Mutating a nanobody against a bacterial HPA2-related acetyltransferase

The target is a bacterial protein from the group of histone acetyltransferase HPA2 and related acetyltransferases.

Target sequence: MEIRIAVEQDITVLTKYDHHISKDELLNSIRLNRVYIGEMDGKFIGWLRFNLFWDNTPFMNMLFLLDDYRGSGFGKELVNYWEEKMKKLNHEVVMTSTASDEYAQHFYVKKGYQTVGGFNFLEAPYEIIMMKKL

Starting nanobody, numbered sequentially along the chain: QVQLAETGGGLVQPGGARTLSCAASESVLRLYAVGWYRQAPGKPRELVAEISAAGDTKYGDSLKGRFTISRDNAANTVNLQMNNLAPEDTALYYCNALRLRLLEKYDYWGQGTQVTVSS

The two are predicted to dock like this:
């Protein structure tokens, strides 16, 4: 898998798959270099999108792989790439969240993330906030 | 587990109108991208309309202007208003709710509701 920073031309493919951010906010994220794209043989296979929690701390909001590419370690590759980029930018801490009933919490525990709190958002399952020192 | 139920189908005369409603078993549908799809016998399932969790809408080719998708968060429903119906719109109409999480995908389908436009 090849990983690159998204460019504005990627808005078309990203809006096809990322149903959880408005087009305007997605474009802003791309312009701020906050979207990473995974590719195989020049084909889009997944993405990672983050923002800054409390304006300064990287918080991963989206990590997804197309169905044919799931279960092959590519999610770990995207997260490793992101963590290394954040470390190069002198971030000491990274964050994400997962629901209490999601398997992803185990993925992040194995990667060295620890739970640091959580909240209920509407009637959704309890959202667990996770943090890792780089 | 989210279960989806479509209502509002039935027989309609050409030029008529219908509102389909998609309801969820849990009051979290507003967190999902919701799409209406249709399938006529012998044809592939096709997108009619979708509304993202962020409120952006998308329509199948040539359906914009006749069909309108909207959310009713108070009722926990997503509705499809269909106007100026023609025999070509006869199909089984399905609701889909899709939510992407970190390495998780929640993709639910209803059983469908039949819309039949008399010839």

All structures here are computed, and each mutation's effect is judged from the predicted interface rather than measured.

Variant 1. E104N changes a CDR3 glutamate that touches target E102 and hydrogen bonds to the backbone of target Y103 and A104. The mutation is predicted to be tolerated, with no real gain, so the starting design remains the template. The asparagine keeps the E102 contact but makes neither hydrogen bond. Elsewhere, binder S27 gains a backbone hydrogen bond to target E123, and binder S52 meets target H19. Either the lost bonds matter little or these gains offset them.

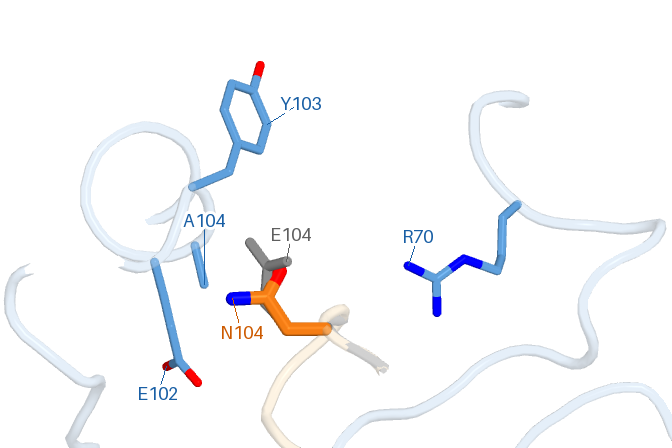
E104N near target R70, E102, Y103 and A104, with the old side chain in gray, the new one in orange and target residues in blue. Here and below, any dashes link polar atoms that lie close in one sampled model; a bond that most other predictions lack is treated as absent in the text.

Variant 2. A53S is in CDR2, where the alanine shares a backbone-to-backbone hydrogen bond with target H19 and rests against target H20. Predicted affinity increases, and this becomes the template. Serine preserves the backbone pairing while adding hydrogen bonds to the H19 backbone and to H20. The likely explanation is that a small hydroxyl fits into an existing contact and finds polar partners already within reach.

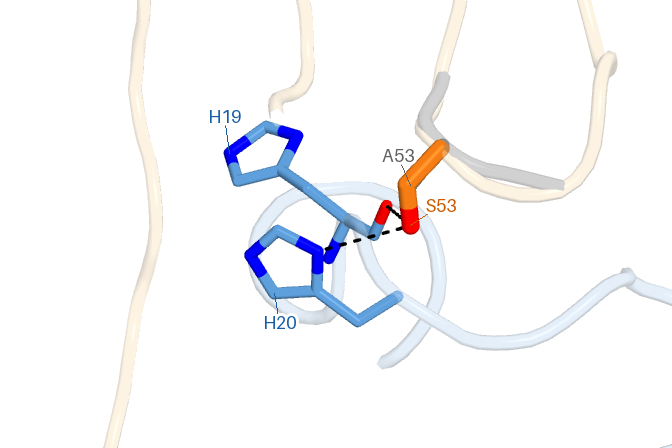
A53S beside target H19 and H20.

Variant 3. L102W replaces a CDR3 leucine that sits against target M62, L63 and Y108. This variant comes out behind in the prediction and is dropped. Tryptophan contacts target L63, A104, F107 and Y108 and hydrogen bonds to Y108, but it leaves M62, and binder E104 loses its bond to the target A104 backbone. The large ring may crowd the site enough to outweigh its new contacts.

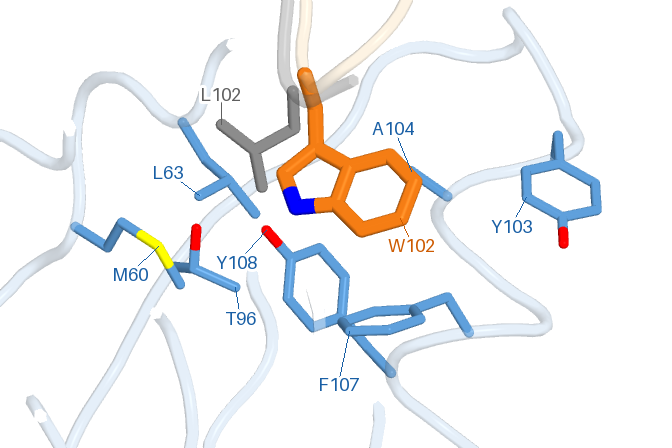
L102W among target M60, L63, A104, F107 and Y108.

Variant 4. L102T swaps the same leucine, with its contacts to target M62, L63 and Y108, for threonine. The variant is predicted to bind better and takes over as the template. Threonine nestles against target A104, F107 and Y108 and hydrogen bonds to Y108, while binder L103 picks up target F64. Binder E104 gives up its contacts with target E102, Y103 and A104, another sign that they are dispensable. Tryptophan also bonded to Y108, so the advantage probably lies in making that bond with a compact side chain.

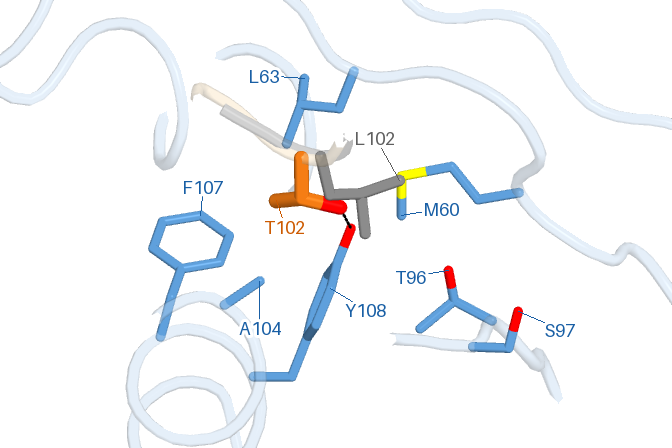
L102T with target L63, S97, A104, F107 and Y108.

Variant 5. R101H alters the CDR3 arginine that lies against target E102 and forms salt bridges with both E102 and E127. Predicted affinity decreases sharply, so the arginine stays. Histidine touches target T98 and E102 and hydrogen bonds to E127, but both salt bridges disappear, as does a contact between binder V28 and target L122. A shorter, mostly neutral side chain seems a poor match for two carboxylates.

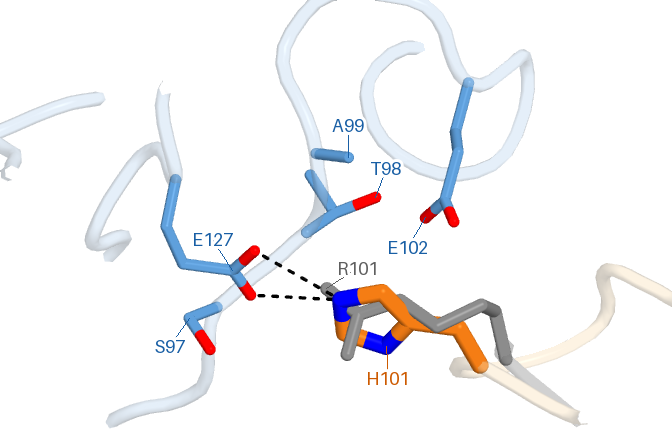
R101H facing target T98, E102 and E127.

Variant 6. R101K puts lysine in place of that arginine and its bridges to target E102 and E127. It is predicted to bind worse, though by less than the histidine variant, and is not kept. Lysine still touches E102 but forms a salt bridge only with E127. Positive charge appears to do part of the job, with arginine's broad guanidinium group needed to engage both glutamates at once.

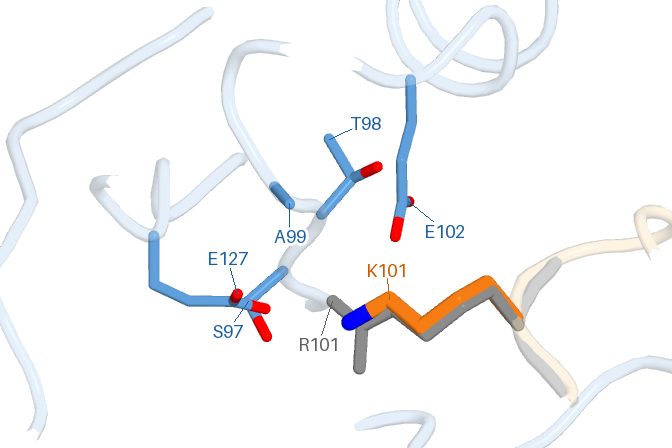
R101K facing target E102 and E127.

Variant 7. D56T changes a CDR2 aspartate that contacts target S22 and hydrogen bonds to the backbone of target K23. The mutation is predicted to be damaging, and the template is unchanged. Threonine only grazes S22 and misses the backbone bond, and binder Y106 loses contact with target E102. A carboxylate is a good acceptor for a backbone NH, and the threonine hydroxyl probably cannot reach the same spot.

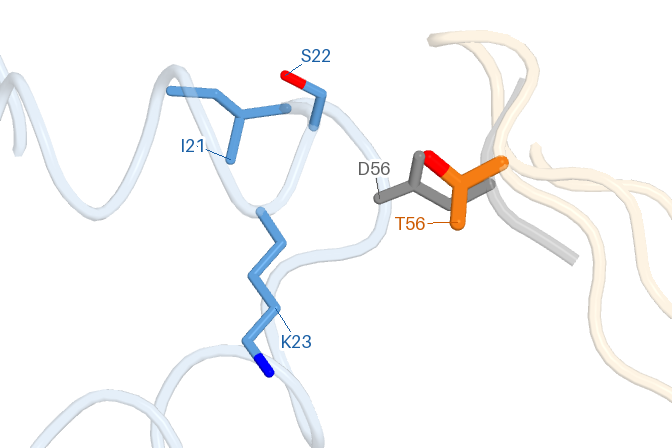
D56T next to target I21, S22 and K23.

Variant 8. L100H targets a CDR3 leucine surrounded by target H20, W47, M62 and F64, whose own backbone hydrogen bonds to H20. The variant comes out far behind in the prediction and is discarded. Histidine retains the backbone bond, but of the packing contacts only F64 survives. Binder V28, T102 and L103 also lose their contacts with target L122, F107 and F64, respectively. This largely hydrophobic pocket seems ill suited to a polar ring, and the disturbance spreads along the loop.

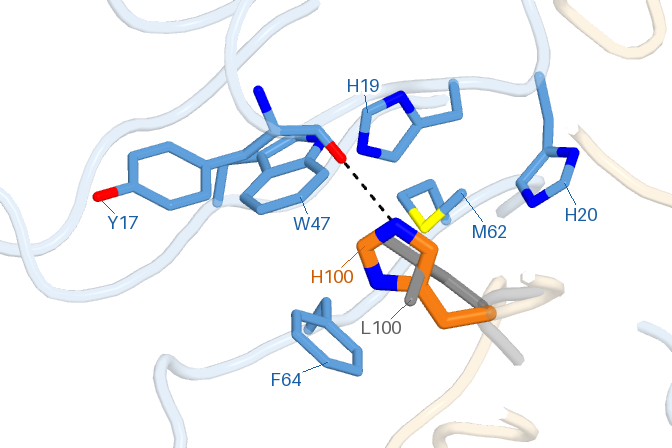
L100H among target H19, H20, W47, M62 and F64.

Variant 9. T102S removes a methyl group from the threonine that contacts target A104, F107 and Y108 and hydrogen bonds to Y108. Predicted affinity is about the same, so the template keeps threonine. Serine holds on to Y108, hydrogen bond included, but leaves A104 and F107. Meanwhile binder E104 regains its bond to the backbone of target Y103 and touches that residue. A small hydroxyl-bearing side chain looks sufficient here.

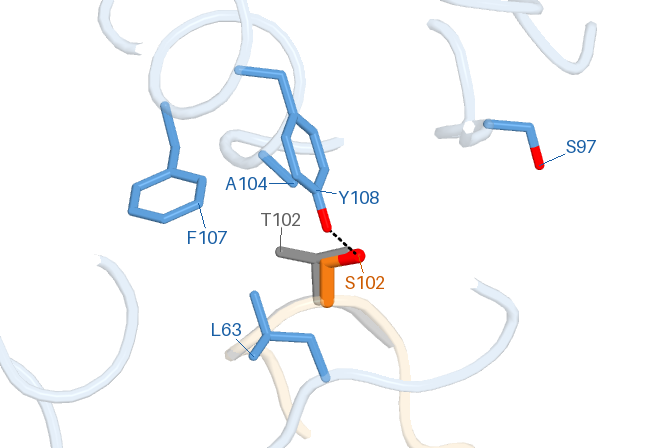
T102S near target A104, F107 and Y108.

Variant 10. V34I enlarges a CDR1 valine that has no consistent contact with the target. The mutation is predicted to be advantageous and is carried into the template. Isoleucine makes no steady contact either, but the nearby contacts shift. Binder S25 and the backbone of E26 now hydrogen bond to target E123, and E26 touches target L122, while binder V28 lets go of both. The effect is presumably indirect, perhaps through internal packing that repositions CDR1.

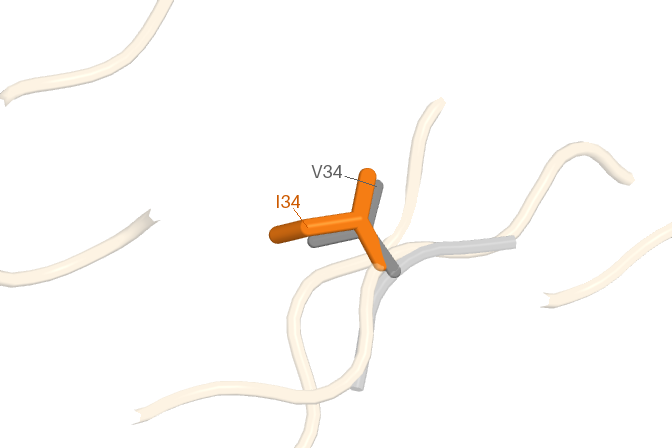
V34I, with no target residue close enough to be drawn.

Variant 11. D56Y returns to the aspartate that touches target S22 and bonds to the target K23 backbone. Predicted affinity decreases, and aspartate is retained. Tyrosine merely brushes K23, without the hydrogen bond or the S22 contact. Both a small and a large replacement lose that bond and fare worse, which suggests that the placement of the carboxylate is what counts.

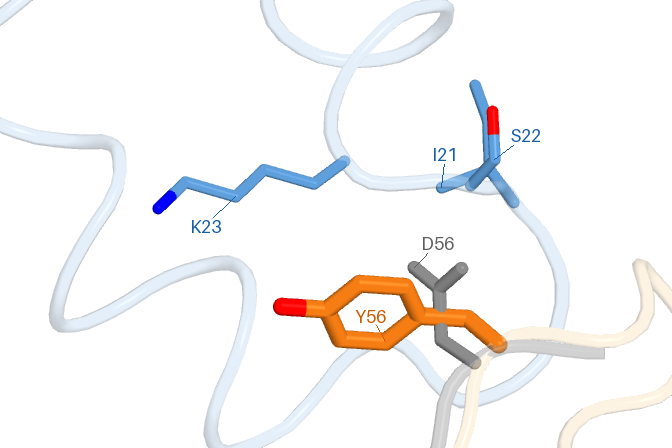
D56Y next to target I21, S22 and K23.

Variant 12. K105Y replaces a CDR3 lysine that lies along target F64 and forms a salt bridge with target D67. The variant comes out roughly level in the prediction, leaving the template as it is. Tyrosine keeps the F64 contact and adds one with target R70, but the salt bridge is gone. Either the new contact compensates or the bridge contributes little.

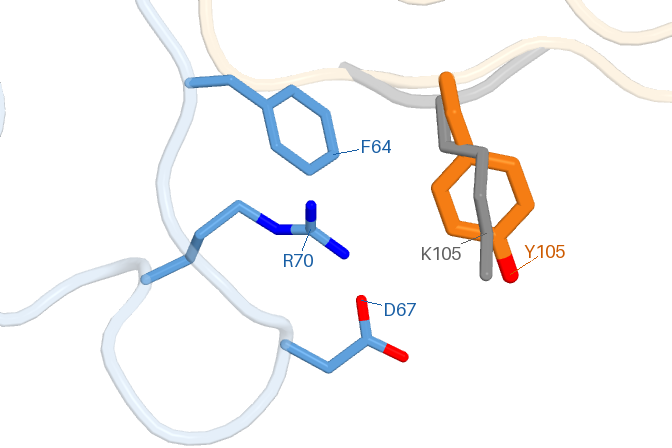
K105Y with target F64, D67 and R70.

Variant 13. T102Y puts an aromatic ring where threonine touches target A104, F107 and Y108 and bonds to Y108. It is predicted to bind worse and is set aside. Tyrosine contacts target L63, A104 and Y108, losing both F107 and the hydrogen bond. With leucine, tryptophan and tyrosine all trailing threonine, and serine matching it, the site appears to favor a small polar residue.

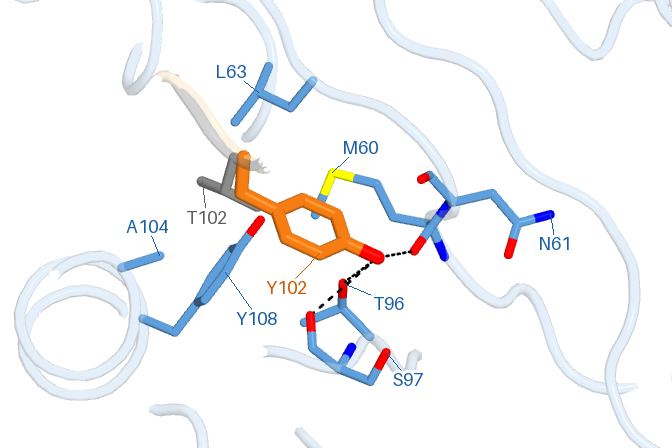
T102Y among target M60, L63, A104 and Y108.

Variant 14. K105S shortens the lysine that contacts target F64 and pairs with target D67. The change is predicted to be tolerated but brings no advantage, so lysine stays. Serine touches only F64, with nothing to replace the salt bridge. That makes it more likely that the bridge is worth little, as is common for ion pairs exposed to water.

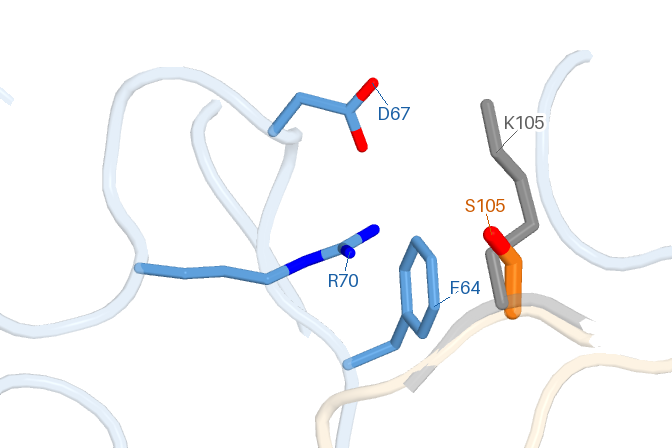
K105S with target F64, D67 and R70.

Variant 15. L31H changes a CDR1 leucine that leans on target F121. The mutation is predicted to be severely damaging and is not adopted. Histidine still touches F121, but binder S25, E26 and S27 all lose their hydrogen bonds to target E123. The leucine's hydrophobic fit may hold this stretch of the nanobody in position, so the cost would extend well beyond its own contact.

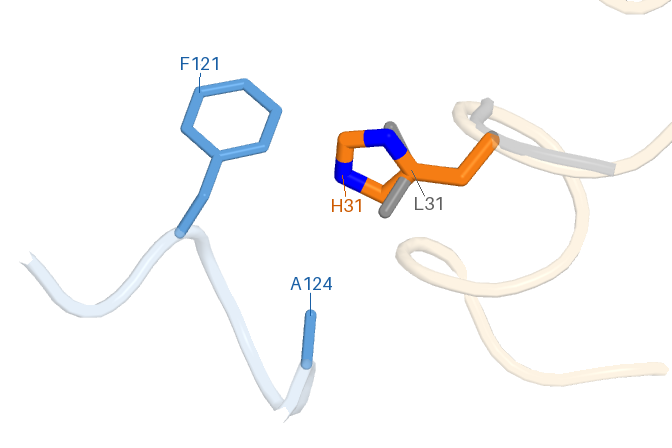
L31H beside target F121 and A124.

Variant 16. K58T replaces a CDR2 lysine that only skims target K16 and H19. Predicted affinity is essentially unchanged, and the template stands. Threonine has no consistent target contact, which fits a peripheral position with little to lose.

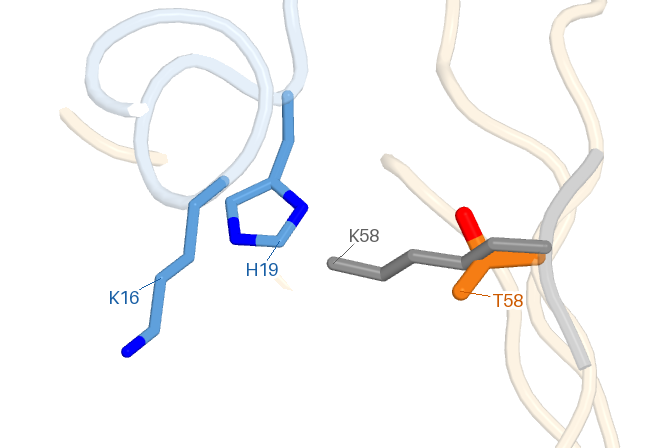
K58T near target K16 and H19.

The best design overall is the template from variant 10, V34I/A53S/L102T. It comes out far ahead of the starting nanobody in the prediction, and its interface is modelled with confidence.

Final sequence: QVQLAETGGGLVQPGGARTLSCAASESVLRLYAIGWYRQAPGKPRELVAEISSAGDTKYGDSLKGRFTISRDNAANTVNLQMNNLAPEDTALYYCNALRLRTLEKYDYWGQGTQVTVSS

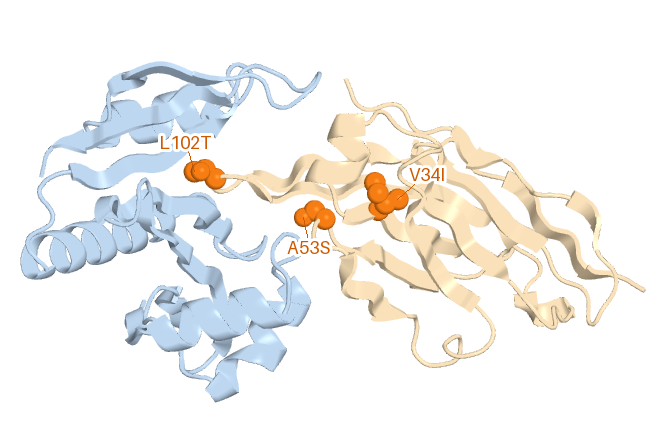
The whole final complex, with the target in pale blue, the binder in pale orange and the side chains that differ from the start as orange spheres.

For this target, the predictions favor a CDR3 with leucine at 100 filling the pocket of target H20, W47, M62 and F64, arginine at 101 bridging target E102 and E127, and threonine or serine at 102 bonding to target Y108. Binder L103 also sits snugly and pairs backbones with target L63, though it is untested. In CDR2, they favor serine at 53 for target H19 and H20, and aspartate at 56 for the target K23 backbone. In CDR1, they favor leucine at 31 against target F121 and isoleucine at 34, both of which seem to support hydrogen bonds to target E123.

Binder positions 58, 104 and 105 accept the replacements tried with little predicted effect. What the predictions disfavor most is histidine at 31, 100 or 101, followed by lysine at 101, bulky aromatics at 102, and threonine or tyrosine at 56.